Interface edits in a minibinder modelled against Halomonas CopZ

A methionine lying on a strand, with histidines close by, marked the site addressed here on the copper resistance protein CopZ from Halomonas. The target sequence may represent one domain of that protein, and the binder was a helical minibinder of 93 residues. All structures and outcomes were computed, and none was tested experimentally.

Target sequence: MVSNLFTTSRRWIGGLAVALLTAGHAYAQDVQVTDARVSLLPGEQPGAGYFQLYNAGDEAVILVGAESDAFENVELHVSSDQDGMAHMHAVEQVEIAPGERFAFAPKGHHLMLIGRQAALEAGDEVDVRLEFSDEQRLSVTFDVVSPAAL

Starting binder sequence: MSFAERLVEAFFKSLKKNPEASEFFKDMGDEEIIELGDMVEWYVEYLREYQGLSEEQIEKKFEDFVKDFRKEFEEEARRRRRRRRRRRRRRRR

Backbone model:
Amino acid sequence: MVSNLFTTSRRWIGGLAVALLTAGHAYAQDVQVTDARVSLLPGEQPGAGYFQLYNAGDEAVILVGAESDAFENVELHVSSDQDGMAHMHAVEQVEIAPGERFAFAPKGHHLMLIGRQAALEAGDEVDVRLEFSDEQRLSVTFDVVSPAAL
Amino acid sequence: MSFAERLVEAFFKSLKKNPEASEFFKDMGDEEIIELGDMVEWYVEYLREYQGLSEEQIEKKFEDFVKDFRKEFEEEARRRRRRRRRRRRRRRR
């Protein structure tokens, strides 16, 4: 089995690319999430969750919620600037078109993470499960960041 | 200047007055400063839009928020000084 399309270029076995090529990664699921992080405020205040979502599939996906064992509640929110005034409100869903890259980023969409269930520090990781309209769930590891540890 | 912009400015002004906290601003790049400002602004939006607080109520809560951040910066500064003292004592051997 010399040069079938599948296997024997052992040179690219440098690596994690092998794990990605043959491994299921987010693109086996058609939705890819990157740059996932939670910004925590001091004390018992809520956190803001950010990430980038790429829909590599041929159909729209609809994000309808999120949950995490690290928090009592996770809500989808959006901030916007209208006429020089910032507004924040909950949204029930976010639609991501085929081939779209959608950002949850400051001054835009974010997860509101409410009611910490355990102590968290910068450098910790939390799992967040994104929920889609077809009842599929995608587990994503978010890195915890804090301004005091920058 | 908007209400939120005033509070962000006050936050940075308060932290820069504290010598221990200001050490971290000397090491921060522009992106990190922008991110910190965005987080502070998000907190103000959270208080106003999610908790429904008036500007007067937000200002009172914001005072505690600034104190909490100042404490975190002070603690990190103390950890760095303890680390430097241990390094100097090792070098004197």

That methionine, Met112, shared a strand surface with His77, Met88, His110 and Ile114. Target loops supplied Leu41, Pro42, Gln45, Pro46, Lys107 and a tail running from Pro147 to Leu150. The binder's third helix lay across this surface, with its fourth helix beside the loops. Each variant was built from and compared with the parent sequence, meaning the best design up to that point.

Variant 1. W42L replaced a binder tryptophan that spanned target residues from Leu41 to Met112 and hydrogen-bonded to His110, while E45D shortened a glutamate bonded to target Ser79. According to the prediction, the pair made the binder better at holding the target, and it became the parent sequence. Leu42 kept to the target's His110 and Met112, and Asp45 met Met88. Binder Glu35 also gained a hydrogen bond to target Ser39. Smaller side chains may have let the helix settle differently, although neither edit was tested alone.

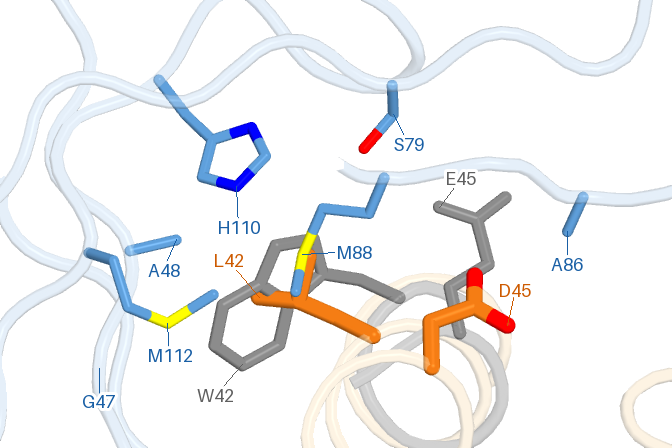
W42L and E45D near target Met88, His110 and Met112, with old side chains gray, new ones orange and target residues blue, as in every close-up. The close-ups each come from a single predicted structure, whose polar contacts are dashed; only those that persist from model to model count as bonds in the text.

Variant 2. L42P, Y46R and F69L altered binder residues that touched, respectively, the target's His110 and Met112; Pro46, Met112 and Ile114; and Pro42 and Ala148. Next to the parent sequence, this variant was predicted to bind far worse. No reliable placement on the target emerged. A proline within the helix and a charge against a nonpolar patch were both plausible causes.

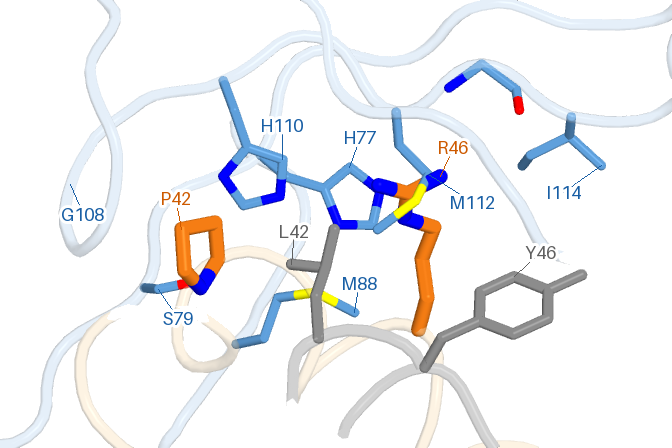
L42P and Y46R, laid onto the parent's pose, near target Met88, His110, Met112 and Ile114.

Variant 3. E32Q neutralized a binder glutamate that only grazed target Pro147 and Leu150. The edit seemed to enhance predicted affinity and was carried forward. Gln32 rested against Pro147 and hydrogen-bonded to the target backbone at Pro147 and Ala149. Unlike a carboxylate, an amide can donate hydrogen bonds to backbone carbonyls, which probably helped secure the tail.

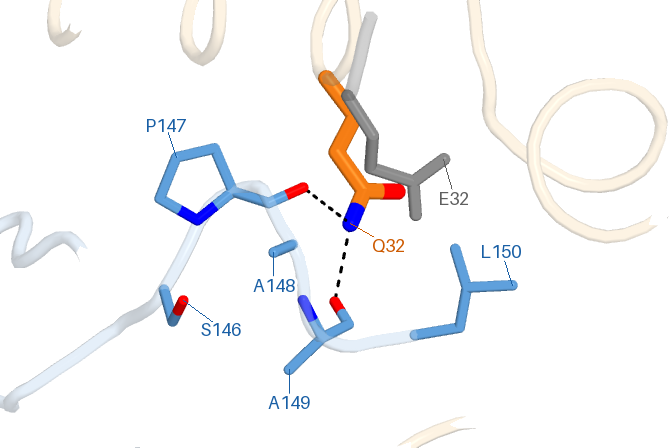
E32Q beside the target's Pro147, Ala149 and Leu150.

Variant 4. F24Y and E76D changed binder residues that lay against target Leu150, the latter only lightly, and Y46V replaced the tyrosine covering target Pro46, Met112 and Ile114. The prediction made this binder much worse at holding the target. Val46 met Met88 but no longer reached Ile114, Tyr24 had no persistent partner, and binder Gln32 let go of Pro147. Losses at both the strand patch and the tail may have contributed.

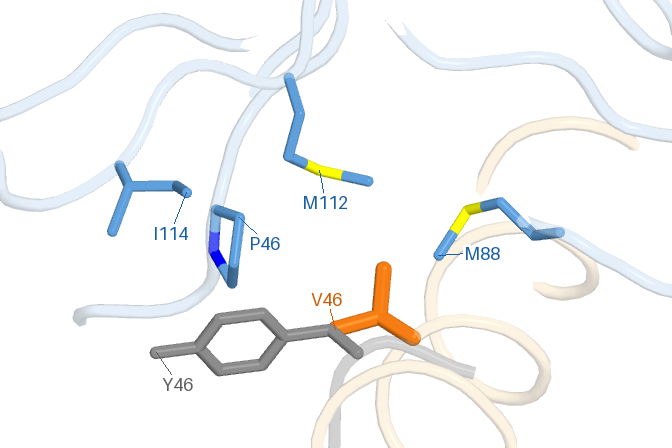
Y46V among target Pro46, Met88, Met112 and Ile114.

Variant 5. L36I altered a binder leucine touching target Pro147, and Y43T removed a ring lying along target Gln45 and Pro46. Relative to the parent sequence, modelled binding was far weaker. Ile36 retained Pro147, but Thr43 reached only Gln45, and a salt bridge from binder Glu35 to target Arg37 disappeared. Both new residues branch near the backbone, which suits helices less well, and threonine probably covered the loop poorly.

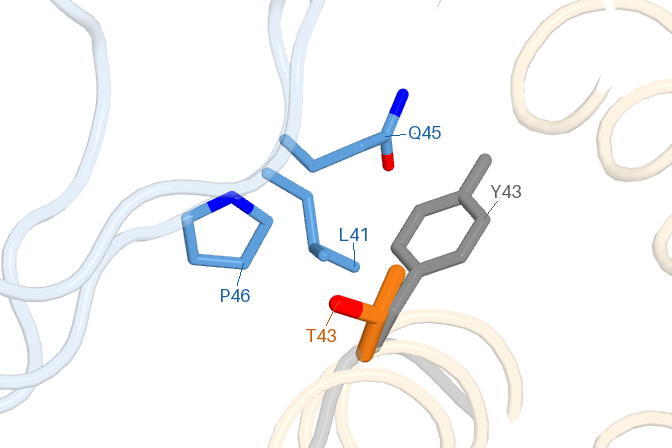
Y43T beside target Leu41, Gln45 and Pro46.

Variant 6. Y46G removed the binder side chain over target Pro46, Met112 and Ile114, and Y50F took the hydroxyl from a ring touching target Glu75 and Ile114. Together they seemed to diminish predicted affinity sharply. The binder's position became uncertain. Glycine would both uncover the patch and loosen the helix, although the missing hydroxyl may also have mattered.

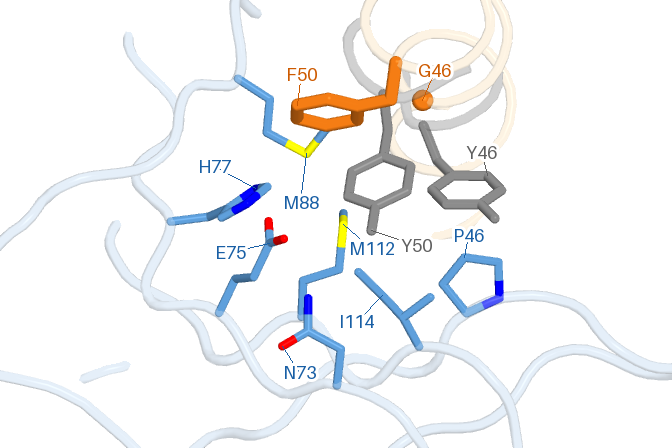
Y46G and Y50F near target Pro46, Glu75, Met112 and Ile114.

Variant 7. D38E lengthened a binder aspartate paired with target Lys107, and E76D shortened the glutamate at the edge of target Leu150. According to the prediction, the resulting binder held the target less well. Glu38 kept the salt bridge and added a hydrogen bond to target Ser79, but Asp76 had no lasting contact and binder Gln32 lost Pro147. The local gain apparently did not offset a looser grip on the tail.

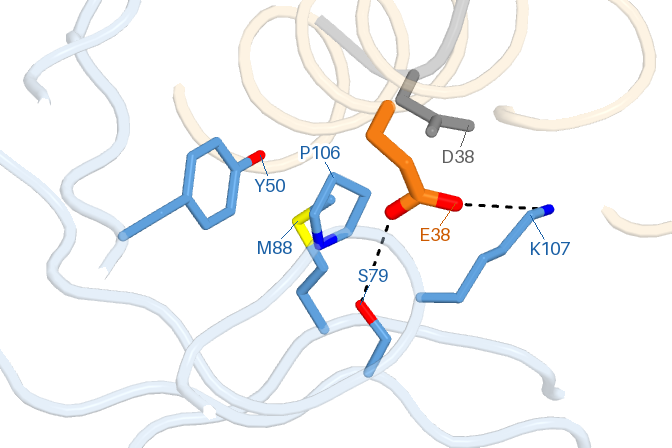
D38E near target Ser79, Pro106 and Lys107.

Variant 8. E35K reversed the charge of a binder residue bonded to target Arg37 and Ser39. F65Y altered a ring touching target Leu41 and Gln45, and F69L one touching Pro42 and Ala148. Next to the parent sequence, the variant was expected to bind far worse. Lys35 turned to the target's Ala148 and Leu150, Tyr65 bonded to the Pro42 backbone but left Leu41, and Leu69 lost Ala148. Repulsion from Arg37 was a likely factor, though not an isolated one.

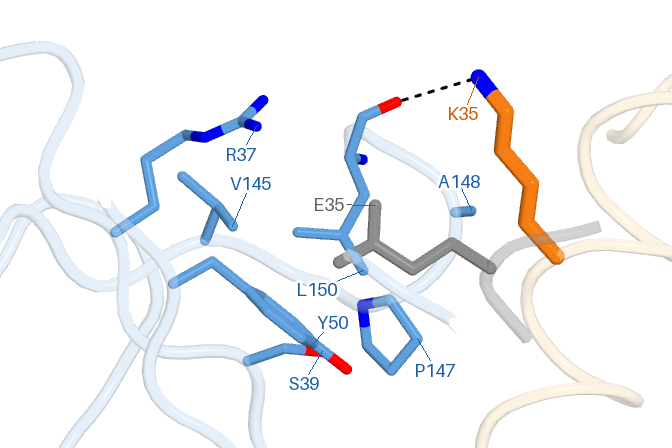
E35K near target Arg37, Ser39, Ala148 and Leu150.

Variant 9. Y43V replaced the binder ring along target Gln45 and Pro46, while D27E and E76M changed residues on the fringe of target Leu150. The combination seemed to lower predicted affinity. Val43 kept both partners and the other new residues stayed peripheral, but the salt bridge to target Arg37 was lost. Retaining Pro46 may explain why the decline was milder than in the variant containing Thr43.

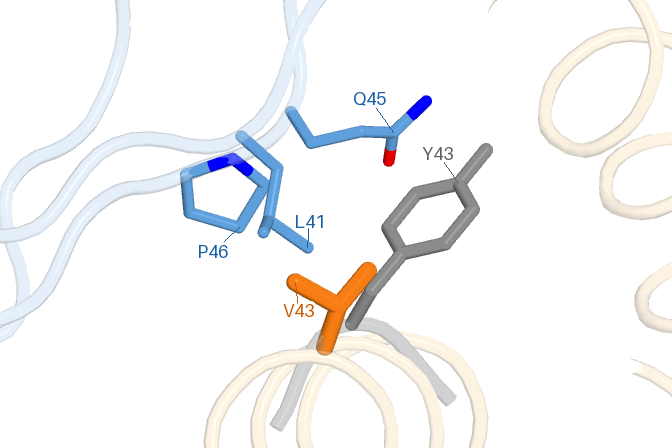
Y43V beside target Leu41, Gln45 and Pro46.

Variant 10. Y43K, alone, replaced the same tyrosine along target Gln45 and Pro46. The prediction made the binder far worse at holding the target. Lys43 touched Leu41 and Gln45 but not Pro46, and binder Gln32 lost its hydrogen bonds to the tail. A flexible, charged chain was probably a poor substitute for a flat ring against proline.

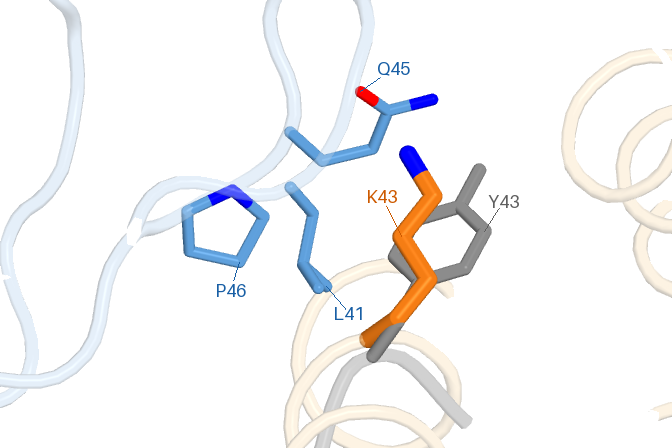
Y43K beside target Leu41, Gln45 and Pro46.

Variant 11. F69G removed the binder ring that bridged target Pro42 and Ala148. Compared with the parent sequence, predicted binding was much weaker. Gly69 scarcely reached Pro42, while binder Gln32 lost target Pro147 and binder Tyr46 lost Ile114. The ring seemed to support the wider interface, and glycine may also have destabilized the fourth helix.

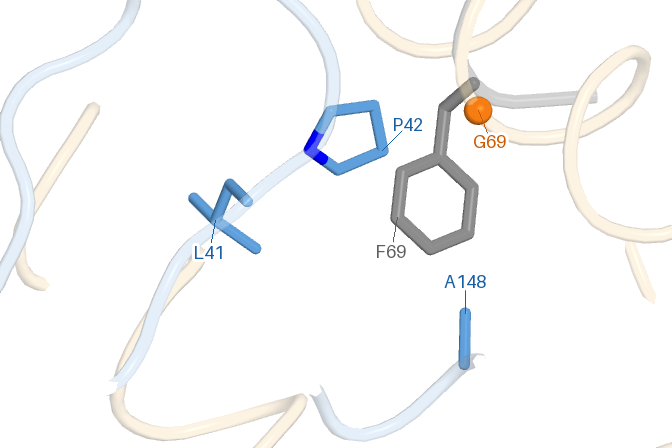
F69G near target Leu41, Pro42 and Ala148.

Variant 12. E41L replaced a binder glutamate salt-bridged to target Lys107, and F73Y altered a residue with no consistent target contact. The edits seemed to diminish modelled affinity. Leu41 of the binder met target Met88, and Tyr73 still had no partner. The new nonpolar contact probably did not repay the lost charge pair.

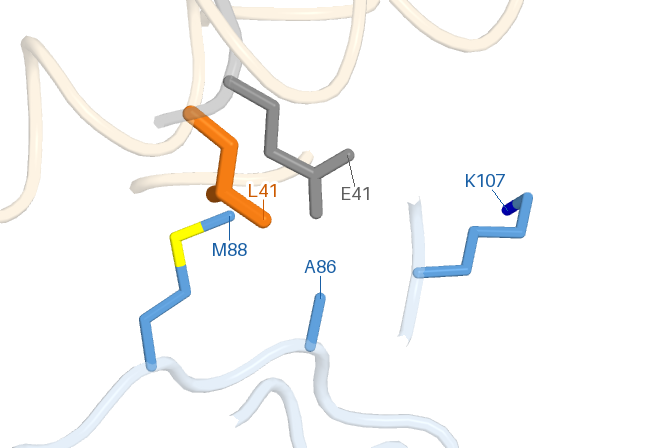
E41L near target Ala86, Met88 and Lys107.

Variant 13. S2T changed a loop serine near the binder's amino terminus that had no regular contact with the target. According to the prediction, the binder was about as good at holding the target as before, and the parent sequence was retained. Thr2 touched target Gly84 and Met85, a peripheral contact that apparently added little.

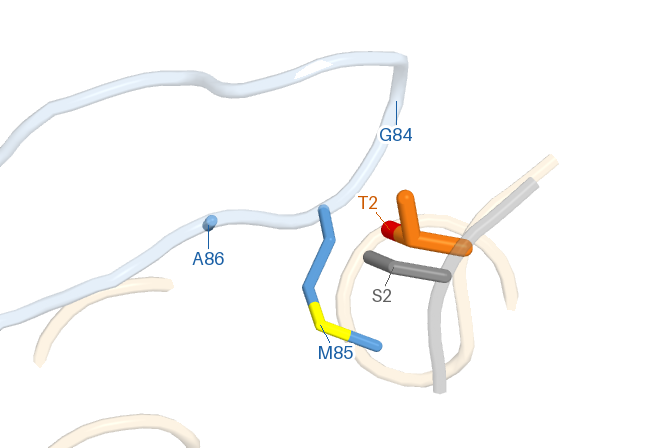
S2T beside target Gly84, Met85 and Ala86.

Variant 14. D45N neutralized the binder aspartate lying against target Met88. The variant was predicted to bind about as well as the parent sequence and was not adopted. Asn45 kept that contact, although binder Tyr46 lost Met112. Negative charge therefore seemed unimportant at position 45.

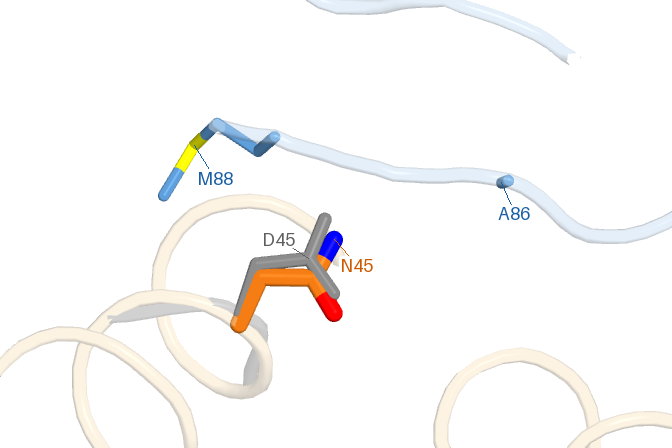
D45N beside target Ala86 and Met88.

Variant 15. Y46I replaced the binder tyrosine over target Pro46, Met112 and Ile114, and E76Y enlarged the residue brushing target Leu150. The pair seemed to reduce predicted affinity greatly. The binder shifted on the target, Tyr76 made only glancing contacts, and several contacts with the tail were lost. Like valine, Ile46 met Met88 but missed Ile114, suggesting that this position needed reach as well as nonpolar character.

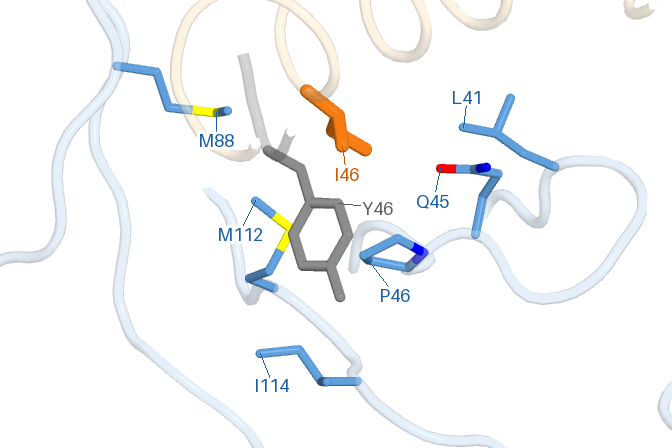
Y46I among target Pro46, Met88, Met112 and Ile114.

Variant 16. D45L and E49D changed binder residues beside target Met88, which Asp45 touched and Glu49 only skimmed. The prediction made this binder better at holding the target, and it became the parent sequence. Leu45 covered target Ala86 and Met88, Asp49 hydrogen-bonded to the Met88 backbone, and binder Tyr50 regained His77. Leucine plausibly suited these nonpolar side chains while the shorter acid fitted the backbone, but their contributions were not separated.

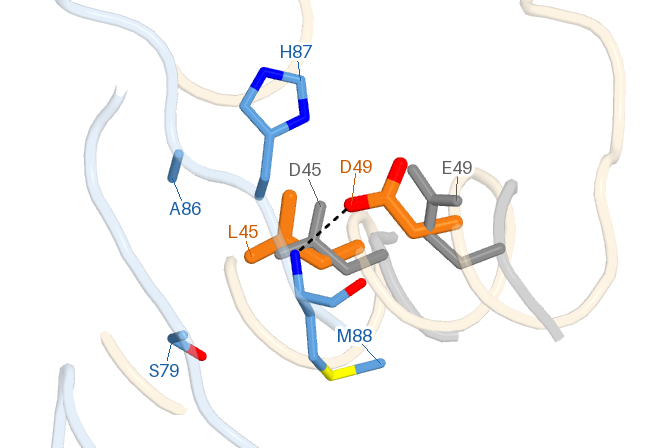
D45L and E49D near target Ala86, His87 and Met88.

Variant 17. F24V shrank a binder residue touching target Leu150, while R90F and R91F replaced arginines with no sustained target contact. Next to the parent sequence, the variant was predicted to bind better, and all its edits were kept. Val24 stayed against Leu150, which binder Phe73 and Glu76 now also contacted as Arg80 withdrew. Valine may have made room for this rearrangement. The new phenylalanines stayed off the target, so contacts did not explain any part they played.

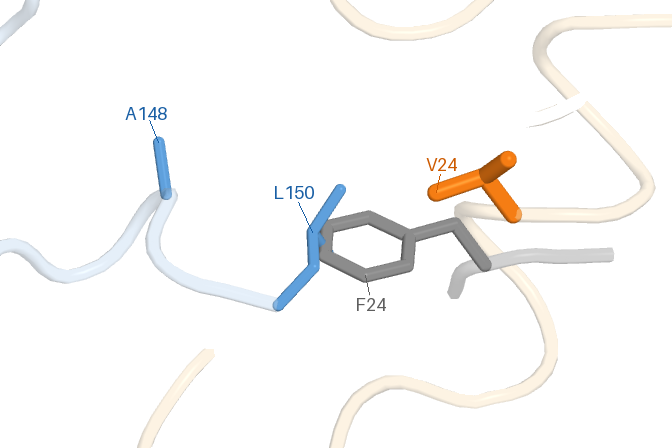
F24V beside target Ala148 and Leu150.

Variant 18. E41M replaced the binder glutamate paired with target Lys107. The edit seemed to diminish predicted affinity and was not kept. Met41 touched target Ala86 but could form no salt bridge. Together with the leucine variant, this suggested that the charge pair was worth more than a small nonpolar contact.

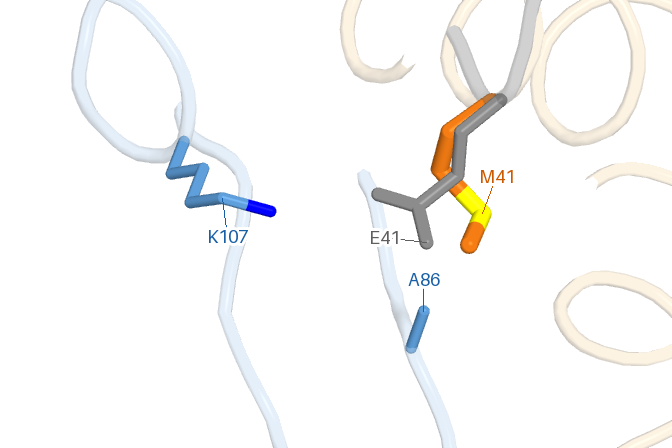
E41M near target Ala86 and Lys107.

The best design overall was variant 17, which differed from the start by F24V, E32Q, W42L, E45L, E49D, R90F and R91F. It was predicted to bind far better than the starting design, and its interface was modelled with confidence.

Final binder sequence: MSFAERLVEAFFKSLKKNPEASEVFKDMGDEQIIELGDMVELYVLYLRDYQGLSEEQIEKKFEDFVKDFRKEFEEEARRRRRRRRRRRRFFRR

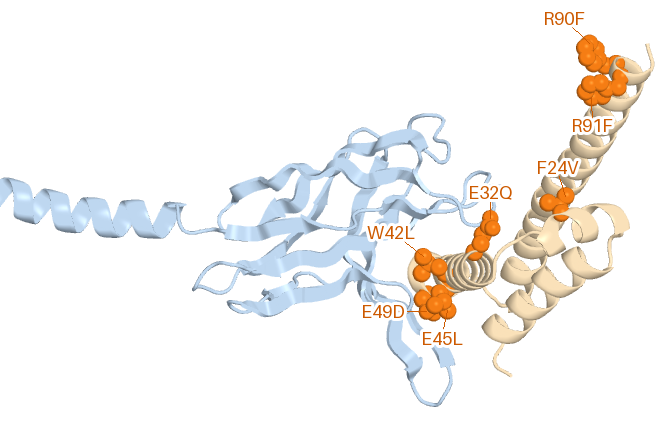
The whole final complex, with the target pale blue, the binder pale orange and side chains that differ from the start as orange spheres.

The predictions favored a nonpolar center on the binder's third helix: Leu42 against target His110 and Met112, Leu45 against Ala86 and Met88, and Tyr46 reaching from Pro46 to Ile114. They also favored aromatic rings against the target's loop prolines, with Tyr43 on Pro46 and Phe69 on Pro42. Single edits supported those rings directly, whereas the evidence at positions 42 and 46, and for Leu45, came from combined edits.

Around this center, the favored design placed acids opposite the target's basic residues, with Glu35 facing Arg37 and both Asp38 and Glu41 facing Lys107. Binder Gln32 bonded to the backbone of the target's tail, Asp49 to that of Met88, and Tyr50 to the Glu75 side chain, while Val24 and Phe73 lay against Leu150. The predictions disfavored variants that put proline or glycine in the interface helices, removed the rings at binder positions 43, 46 or 69, or gave up the acids at 35 or 41. New contacts elsewhere generally failed to compensate when Gln32 lost its hold on the target's tail.